# Reading a nanobody interface with a PapB/FocB family regulator

The target is a PapB/FocB family fimbrial expression transcriptional regulator from Shewanella sp. Actino-trap-3, possibly just one domain of it.

Target sequence: MNYLIQGGEPAERLQLLLQLTRIDSVEVIEALRSHYIYGLSKGNAAAVNCIEKSNLTRAIQRINEVAEVIEKVKALDWNKFGYKFEPREVA

The binder is a nanobody, numbered sequentially along its chain rather than by an antibody convention.

Starting binder: QVQLVESGGGLVQAGGSLRLSCAASGYTSSIEFMGWYRQAPGKERELVAGIEIDSGKTYYADSVKGRFTISRDNAKNTVYLQMNSLKPEDTAVYYCAAILRLSSLPAYWGQGTQVTVSS

Co-folded model of the target and the binder:
């Protein structure tokens, strides 16, 4: 499942998702940023950050697992509160 | 609140050169990365070249390495793309983008500038 968009992720979203992982290698994090924020291919993102493509692939799998769980929680909250509830009832 | 203005596009013969400019204004102190992306008809937008503002680290697509050079004005929030040895496959709309540190927003984009390389 692809819960993140190559070259389309806000930096804060990626940072928040990373907080829910045990990924702490600077090089792997920079490769994820290169791929998801700057828009490099997986191969180029791995190469430019001096990591194996397989390491980046595992990190991508892990962050998508976390993002999937977050989407499931959001869906439950959506069913409970509805779209109109959140944006307008806070005001 | 970042506005990006591109200039320098146009029509050029294969083998020729063009220099694109992108000037950023507004909340520019938060910019982490500026880059050039291109989109040809029927294709996805792709990164061509980019530069990290603090470190100066540069990034290039394999297809443009050795031909294109990204650079930055030392005193301004302006980036340049020097495009040499242009090929017909370089024909695309070129977009400047700015990415802010820890932003909840995606990249800010310019309107784009057309580059057309005739054979």
């Amino acid at each position: 499942m692809n819960y993140l968009i190559q070259g389309g992720e806000p930096a804060e979203r990626l940072q928040l998702l990373l907080q829910l992982t045990r990924i702490d290698s600077v090089e792997v994090i920079e490769a994820l940023r290169s791929h998801y924020i700057y828009g490099l291919s997986k191969g180029n993102a791995a190469a430019v950050n001096c990591i194996e493509k397989s390491n980046l692939t595992r990190a991508i799998q892990r962050i998508n697992e976390v993002a999937e769980v977050i989407e499931k929680v959001k869906a439950l909250d959506w069913n409970k509160f509805g779209y109109k509830f959140e944006p307008r009832e806070v005001a | 609140q970042v506005q990006l203005v591109e200039s320098g596009g146009g029509l050029v013969q294969a083998g020729g050169s063009l220099r694109l400019s992108c000037a950023a204004s507004g909340y520019t102190s938060s910019i982490e990365f500026m880059g050039w992306y291109r989109q040809a008809p029927g294709k996805e937008r792709e990164l061509v070249a980019g530069i990290e503002i603090d470190s100066g680290k540069t990034y290039y697509a394999d297809s443009v390495k050795g031909r294109f050079t990204i650079s930055r004005d030392n005193a301004k929030n302006t980036v340049y793309l020097q495009m040499n040895s242009l090929k017909p496959e370089d024909t695309a709309v070129y977009y400047c983008a700015a990415i802010l540190r820890l932003s909840s927003l995606p990249a800010y984009w310019g309107q784009g500038t057309q580059v057309t390389v005739s054979s």

The site combines an N-terminal loop and helix (target residues 7–15) with helices and a short loop spanning target residues 30–49. Initially, the nanobody meets it with all three CDR loops and with framework residues Tyr37 and Leu47. All structures and binding changes here are computational predictions, not observations.

Each variant makes substitutions in the working design, the best binder so far, and is compared with it.

## 1. Leu102 to Met and Leu105 to Arg

Both leucines sit in the binder's CDR3. Leu102 grazes target Ala11, Glu12 and Gln15, while Leu105 brushes target Pro10. In the prediction, this variant seems to bind more strongly than the starting design, and it becomes the working design.

Met102 packs against target Glu12 and Gln15, whereas Arg105 remains at the fringe of Pro10. Methionine's longer, flexible side chain may reach the helix better, though the two substitutions cannot be credited separately.

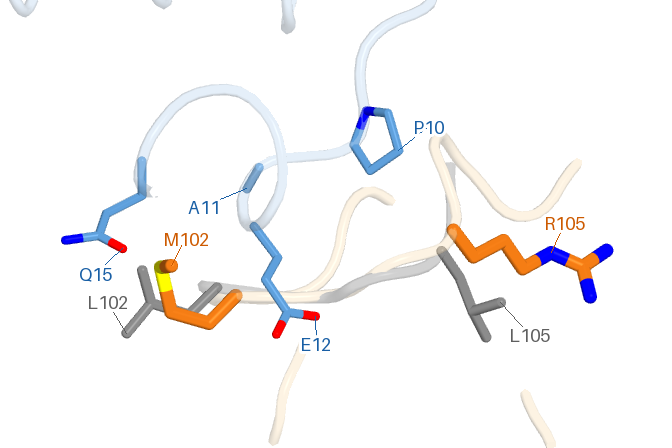
Leu102 to Met and Leu105 to Arg near target Pro10, Ala11, Glu12 and Gln15, with old side chains gray, new ones orange and target residues blue. Dashes in these pictures mark polar contacts in a single prediction; the text counts only contacts that most of the models share.

## 2. Phe33 to Glu and Ser104 to Asn

The binder's Phe33, in CDR1, packs against target Tyr38. Ser104, in CDR3, lightly touches target Pro10 and Glu12. Against the working design, this pair likely loses on binding by a wide margin.

No reliable bound arrangement emerges. Putting a charge where an aromatic ring meets a tyrosine is plausibly costly, but Asn104 could contribute too.

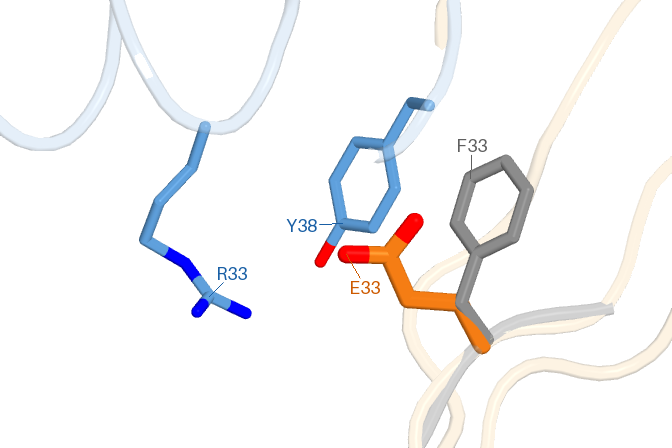
Phe33 to Glu overlaid on the earlier pose, with target Arg33 and Tyr38.

## 3. Phe33 to Tyr and Ser103 to Arg

Here Phe33, the partner of target Tyr38, gains a hydroxyl. CDR3's Ser103, whose backbone hydrogen-bonds to the backbone of target Ala11 and Glu12, becomes arginine. Predicted affinity is far lower than the working design's.

The binder cannot be placed with confidence. Either the hydroxyl or a bulky residue at a close backbone pairing might be responsible.

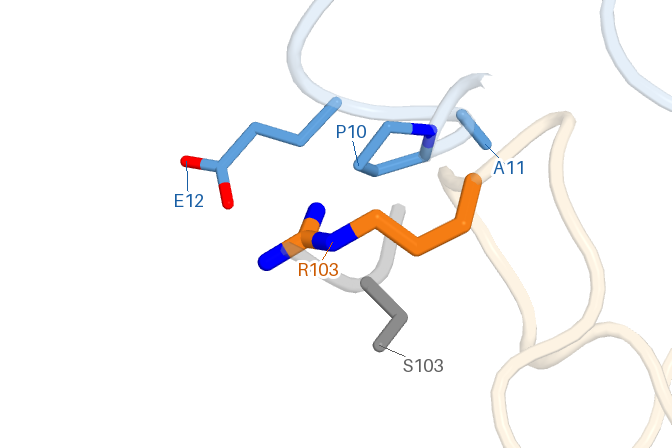
Ser103 to Arg overlaid on the earlier pose, with target Pro10, Ala11 and Glu12.

## 4. Phe33 to Tyr

This variant changes only the binder ring that rests on target Tyr38. It appears, in the model, to bind much less strongly than the working design.

Again the pose is uncertain. A single hydroxyl is enough, perhaps because it lacks room or a hydrogen-bond partner. Variant 3 therefore tells us little about Arg103.

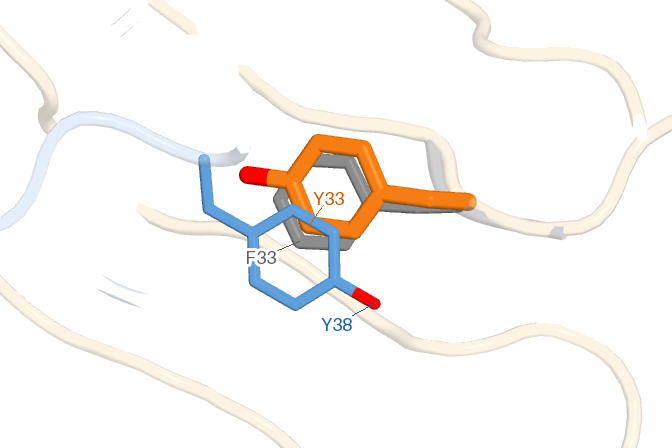
Phe33 to Tyr overlaid on the earlier pose, with target Tyr38.

## 5. Ile99 to Asn and Ser104 to Thr

CDR3's Ile99 packs against target Ile37 and Tyr38, while Ser104 skims target Pro10 and Glu12. The pair is predicted to lose heavily to the working design on binding.

No convincing complex forms. A polar amide probably suits this hydrophobic patch poorly, although threonine's branching could also disturb the loop.

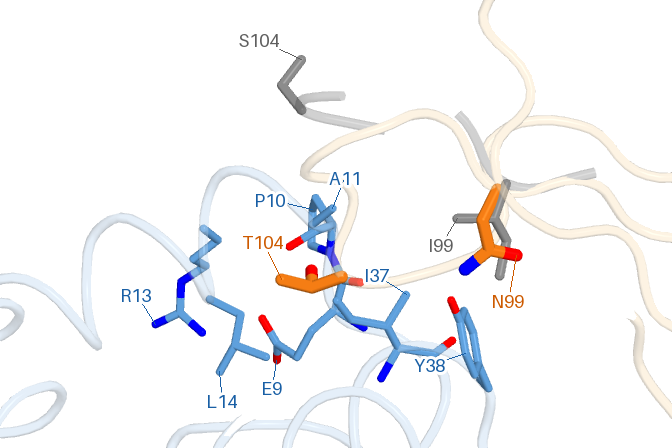
Ile99 to Asn and Ser104 to Thr overlaid on the earlier pose, with target residues including Pro10, Ala11, Ile37 and Tyr38.

## 6. Tyr59 to Phe and Arg105 to Val

CDR2's Tyr59 lies against target Tyr38, Leu40 and Val48, and Arg105 only brushes target Pro10. Predicted affinity is higher than the working design's, so both substitutions are carried forward.

Phe59 keeps the same partners, Val105 stays peripheral, and the binder's Lys57 gains a hydrogen bond to the backbone of target Val48. Dropping a hydroxyl may suit this largely nonpolar surface, but neither substitution is tested alone.

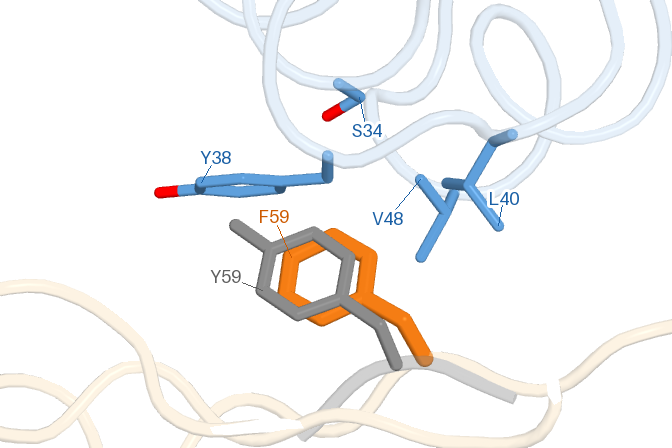
Tyr59 to Phe beside target Ser34, Tyr38, Leu40 and Val48.

## 7. Phe59 to Trp and Val105 to Thr

The binder's Phe59 covers target Tyr38, Leu40 and Val48, while Val105 sits at the edge of target Pro10. This variant seems to bind less strongly than the working design, according to the prediction.

Trp59 retains Leu40 and Val48 but loses Tyr38, and the binder's Glu52 also loses its hydrogen bond to that tyrosine. Thr105 still grazes Pro10. The larger ring may unsettle the fit around Tyr38, though threonine's role is unresolved.

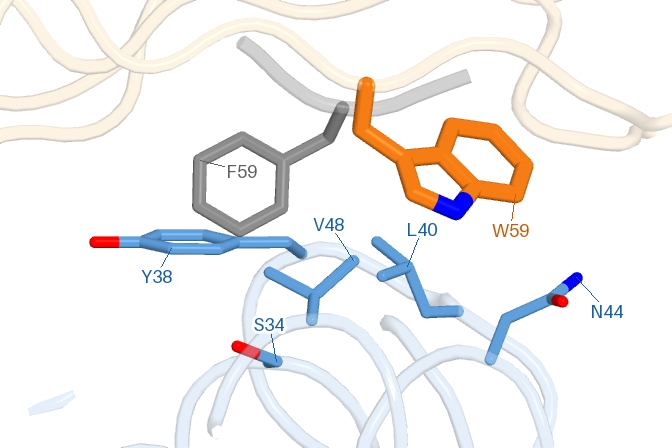
Phe59 to Trp with target Ser34, Tyr38, Leu40, Asn44 and Val48.

## 8. Glu52 to Ile and Thr58 to Tyr

CDR2's Glu52 hydrogen-bonds to and packs against target Tyr38, but lies near the like-charged target Glu30. The binder's Thr58 makes no persistent contact. Against the working design, the pair likely loses on binding.

Ile52 keeps the packing without the hydrogen bond, and Tyr58 finds no lasting partner. The binder also loses Lys57's bond to target Val48 and Phe59's packing on Tyr38. Relieving charge repulsion apparently does not repay these losses.

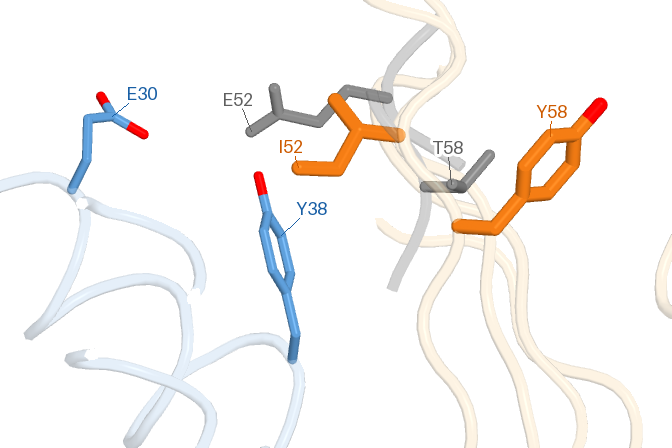
Glu52 to Ile and Thr58 to Tyr, with target Glu30 and Tyr38.

## 9. Glu52 to Val and Ser104 to Gln

Glu52, bonded to target Tyr38, becomes a smaller hydrophobic residue, and Ser104, at the margin of target Pro10 and Glu12, grows longer. Predicted affinity is lower than the working design's.

Val52 only packs against Tyr38, while Gln104 gains a hydrogen bond to target Glu12. Both variants at position 52 give up its bond to Tyr38, suggesting that this bond matters, although each carries a second substitution.

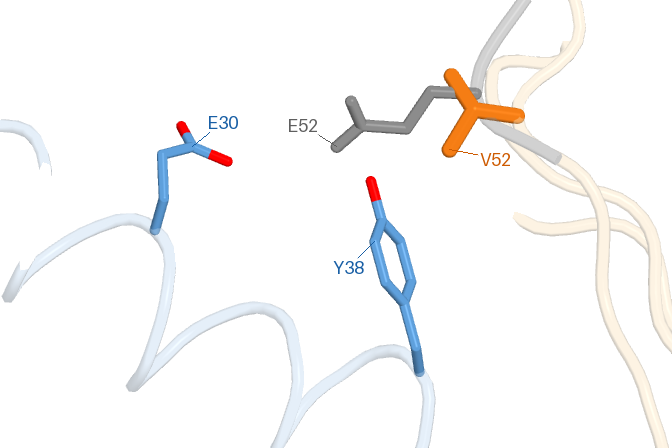
Glu52 to Val near target Glu30 and Tyr38.

## 10. Phe33 to Tyr and Ser104 to Glu

The binder's Phe33 rests on target Tyr38, and Ser104 just reaches target Pro10 and Glu12. The modelled variant seems to bind far less strongly than the working design.

The nanobody adopts a different pose, with Tyr33 against target Leu40 and Glu104 making no stable contact. Target Glu12 might repel the new acid, but variant 4 suggests that Tyr33 could suffice to upset the original arrangement.

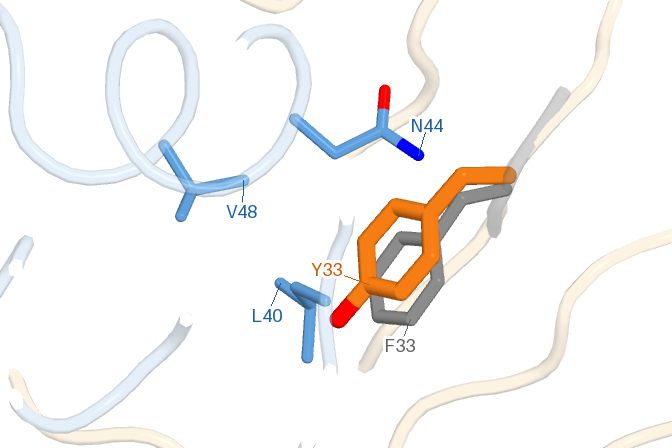
Phe33 to Tyr with the old binder overlaid on the new pose, near target Leu40, Asn44 and Val48.

## 11. Pro106 to His

CDR3's Pro106 packs against target Gly8 and Pro10. Against the working design, histidine likely wins on binding, and it is carried forward.

His106 hydrogen-bonds to the backbones of target Gly7 and Ile37 and packs against Gly7, Gly8, Glu9 and Ile37. The binder's Met102 also gains packing on target Ala11. The gain belongs to this single substitution, probably because an imidazole can both donate and accept hydrogen bonds, bridging the two parts of the site as proline cannot.

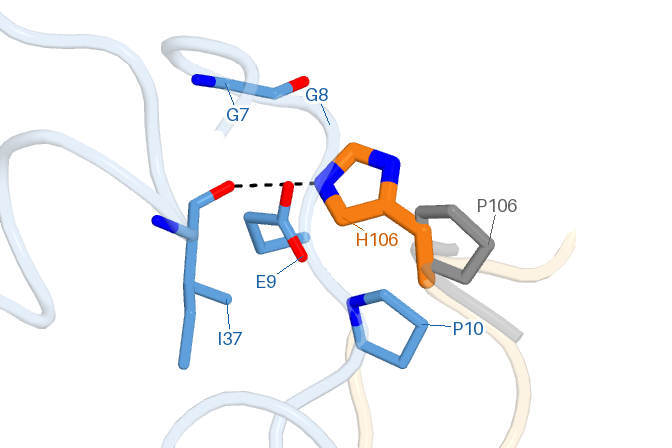
Pro106 to His among target Gly7, Gly8, Glu9, Pro10 and Ile37.

## 12. Glu32 to Gln and Ser104 to Asn

CDR1's Glu32 forms a salt bridge with target Arg33 and a hydrogen bond to target Tyr38. Ser104 has only glancing contact with target Pro10 and Glu12. Predicted affinity falls far below the working design's.

The bound position becomes unreliable. Glutamine keeps the shape but removes the charge needed for a salt bridge, a plausible cause. However, Asn104 also appears in variant 2 and cannot be cleared.

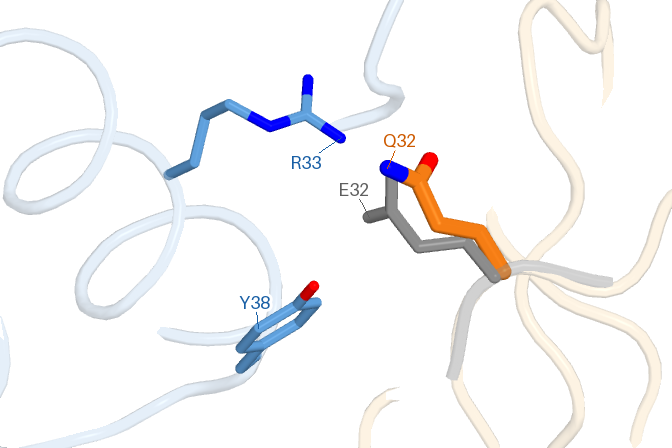
Glu32 to Gln overlaid on the earlier pose, with target Arg33 and Tyr38.

## 13. Phe33 to Tyr

Phe33 still packs against target Tyr38, now in a binder carrying Phe59, Val105 and His106. The tyrosine variant is predicted to bind much less strongly than the working design.

No dependable pose is found. Improvements elsewhere evidently do not make this position tolerant of a hydroxyl.

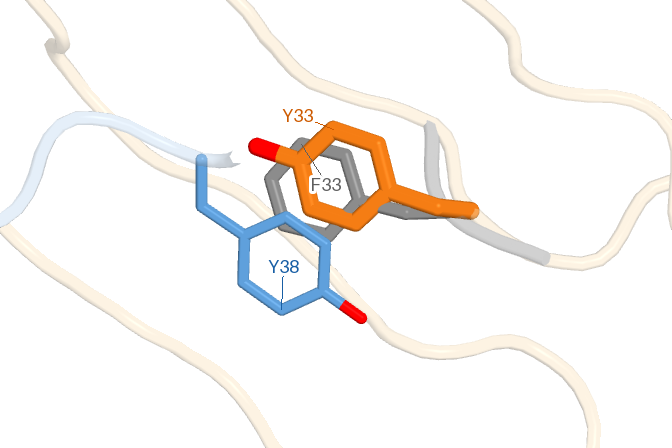
Phe33 to Tyr overlaid on the earlier design's pose, beside target Tyr38.

## 14. Arg101 to Gly and His106 to Tyr

CDR3's Arg101 sits near the like-charged target Arg33, while His106 links the backbones of target Gly7 and Ile37. Against the working design, this pair likely loses badly on binding.

The model settles on no trustworthy complex. Tyrosine may be unable to reproduce histidine's bridge, and glycine may loosen the loop, outweighing any relief of repulsion.

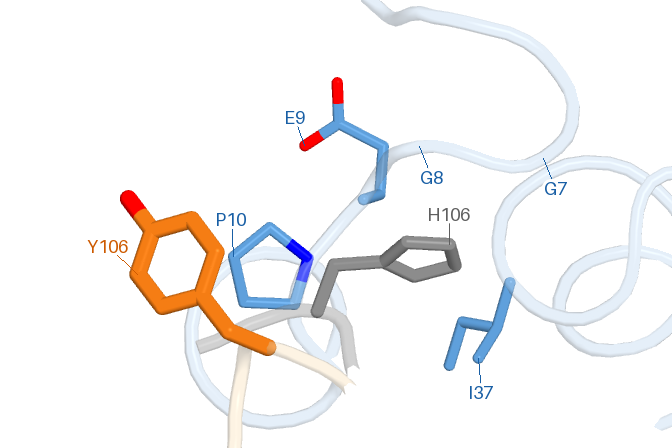
His106 to Tyr overlaid on the earlier pose, with target Gly7, Gly8, Glu9, Pro10 and Ile37.

## 15. Lys57 to Ile

CDR2's Lys57 hydrogen-bonds to the backbone of target Val48. Predicted affinity is similar to that of the working design, which stays unchanged.

Ile57 makes no lasting target contact. The lysine's bond thus appears to be worth little, perhaps because water competes for it. It is therefore an unlikely explanation for the outcomes of variants 6 and 8.

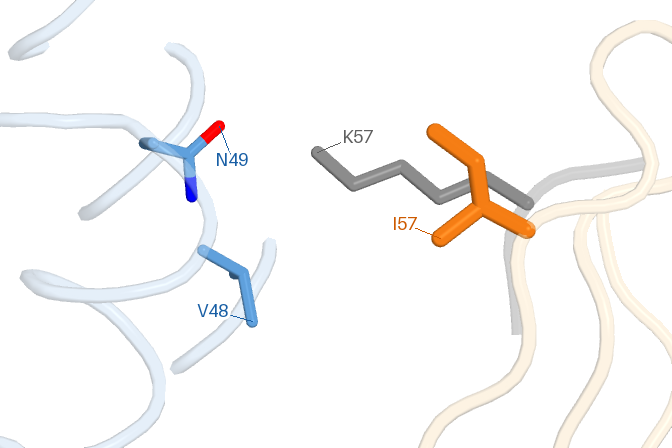
Lys57 to Ile near target Val48 and Asn49.

## 16. Phe33 to Leu and Ser103 to Tyr

The binder's Phe33 packs against target Tyr38, and Ser103 pairs backbone to backbone with target Glu12. In the prediction, this variant seems to bind far less strongly than the working design.

Its placement is uncertain. Leucine is nonpolar but lacks the flat ring, while Tyr103 might distort the backbone pairing. Either could account for the result.

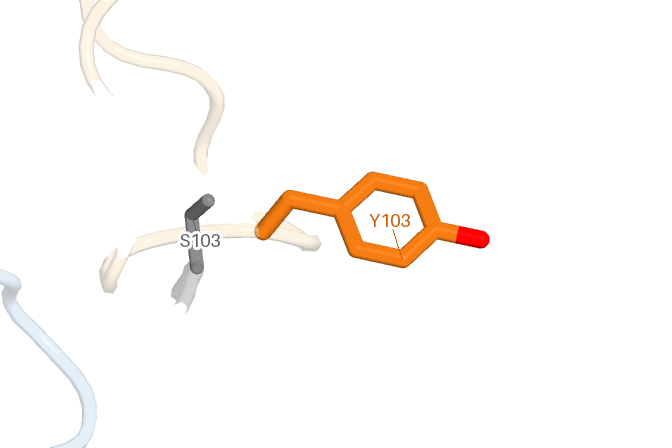
Ser103 to Tyr overlaid on the earlier pose, with no target residue close enough to be drawn.

## What this target wants from a binder

The best design is variant 11, carrying Tyr59 to Phe, Leu102 to Met, Leu105 to Val and Pro106 to His. It is predicted to bind far better than the start, with moderate confidence in its interface.

Final binder: QVQLVESGGGLVQAGGSLRLSCAASGYTSSIEFMGWYRQAPGKERELVAGIEIDSGKTFYADSVKGRFTISRDNAKNTVYLQMNSLKPEDTAVYYCAAILRMSSVHAYWGQGTQVTVSS

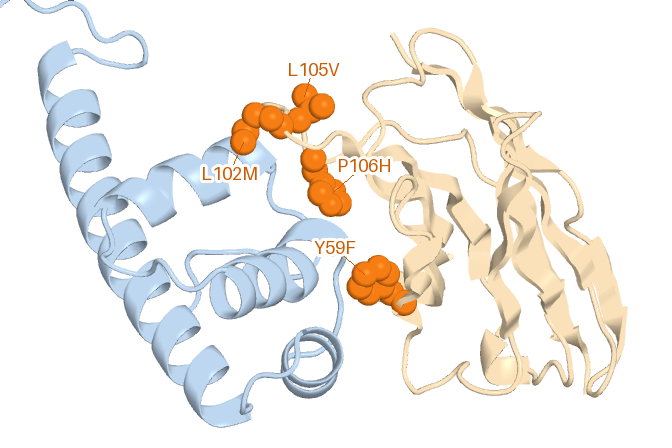
The final complex, with the target pale blue, the binder pale orange and side chains that differ from the start as orange spheres.

The predictions favor a binder built around target Tyr38, with phenylalanines at binder positions 33 and 59 for packing and glutamates at 32 and 52 for hydrogen bonds. Glu32 also pairs with target Arg33. Hydrophobic Ile99 covers target Ile37, while Phe59 and framework Leu47 cover target Leu40.

Toward the target's N-terminus, they favor the binder's His106 bridging backbone groups, flexible Met102 along the helix and Ser103 keeping its backbone pairing. Binder position 57 appears tolerant, and 105 stays peripheral.

The clearest thing to avoid is tyrosine at binder position 33. The predictions also discourage other replacements there, tryptophan at 59, nonpolar residues at 52, a polar residue at 99, loss of charge at 32 and tyrosine at 106, though these warnings all rest on paired substitutions. Phe33 and His106 have the most direct support.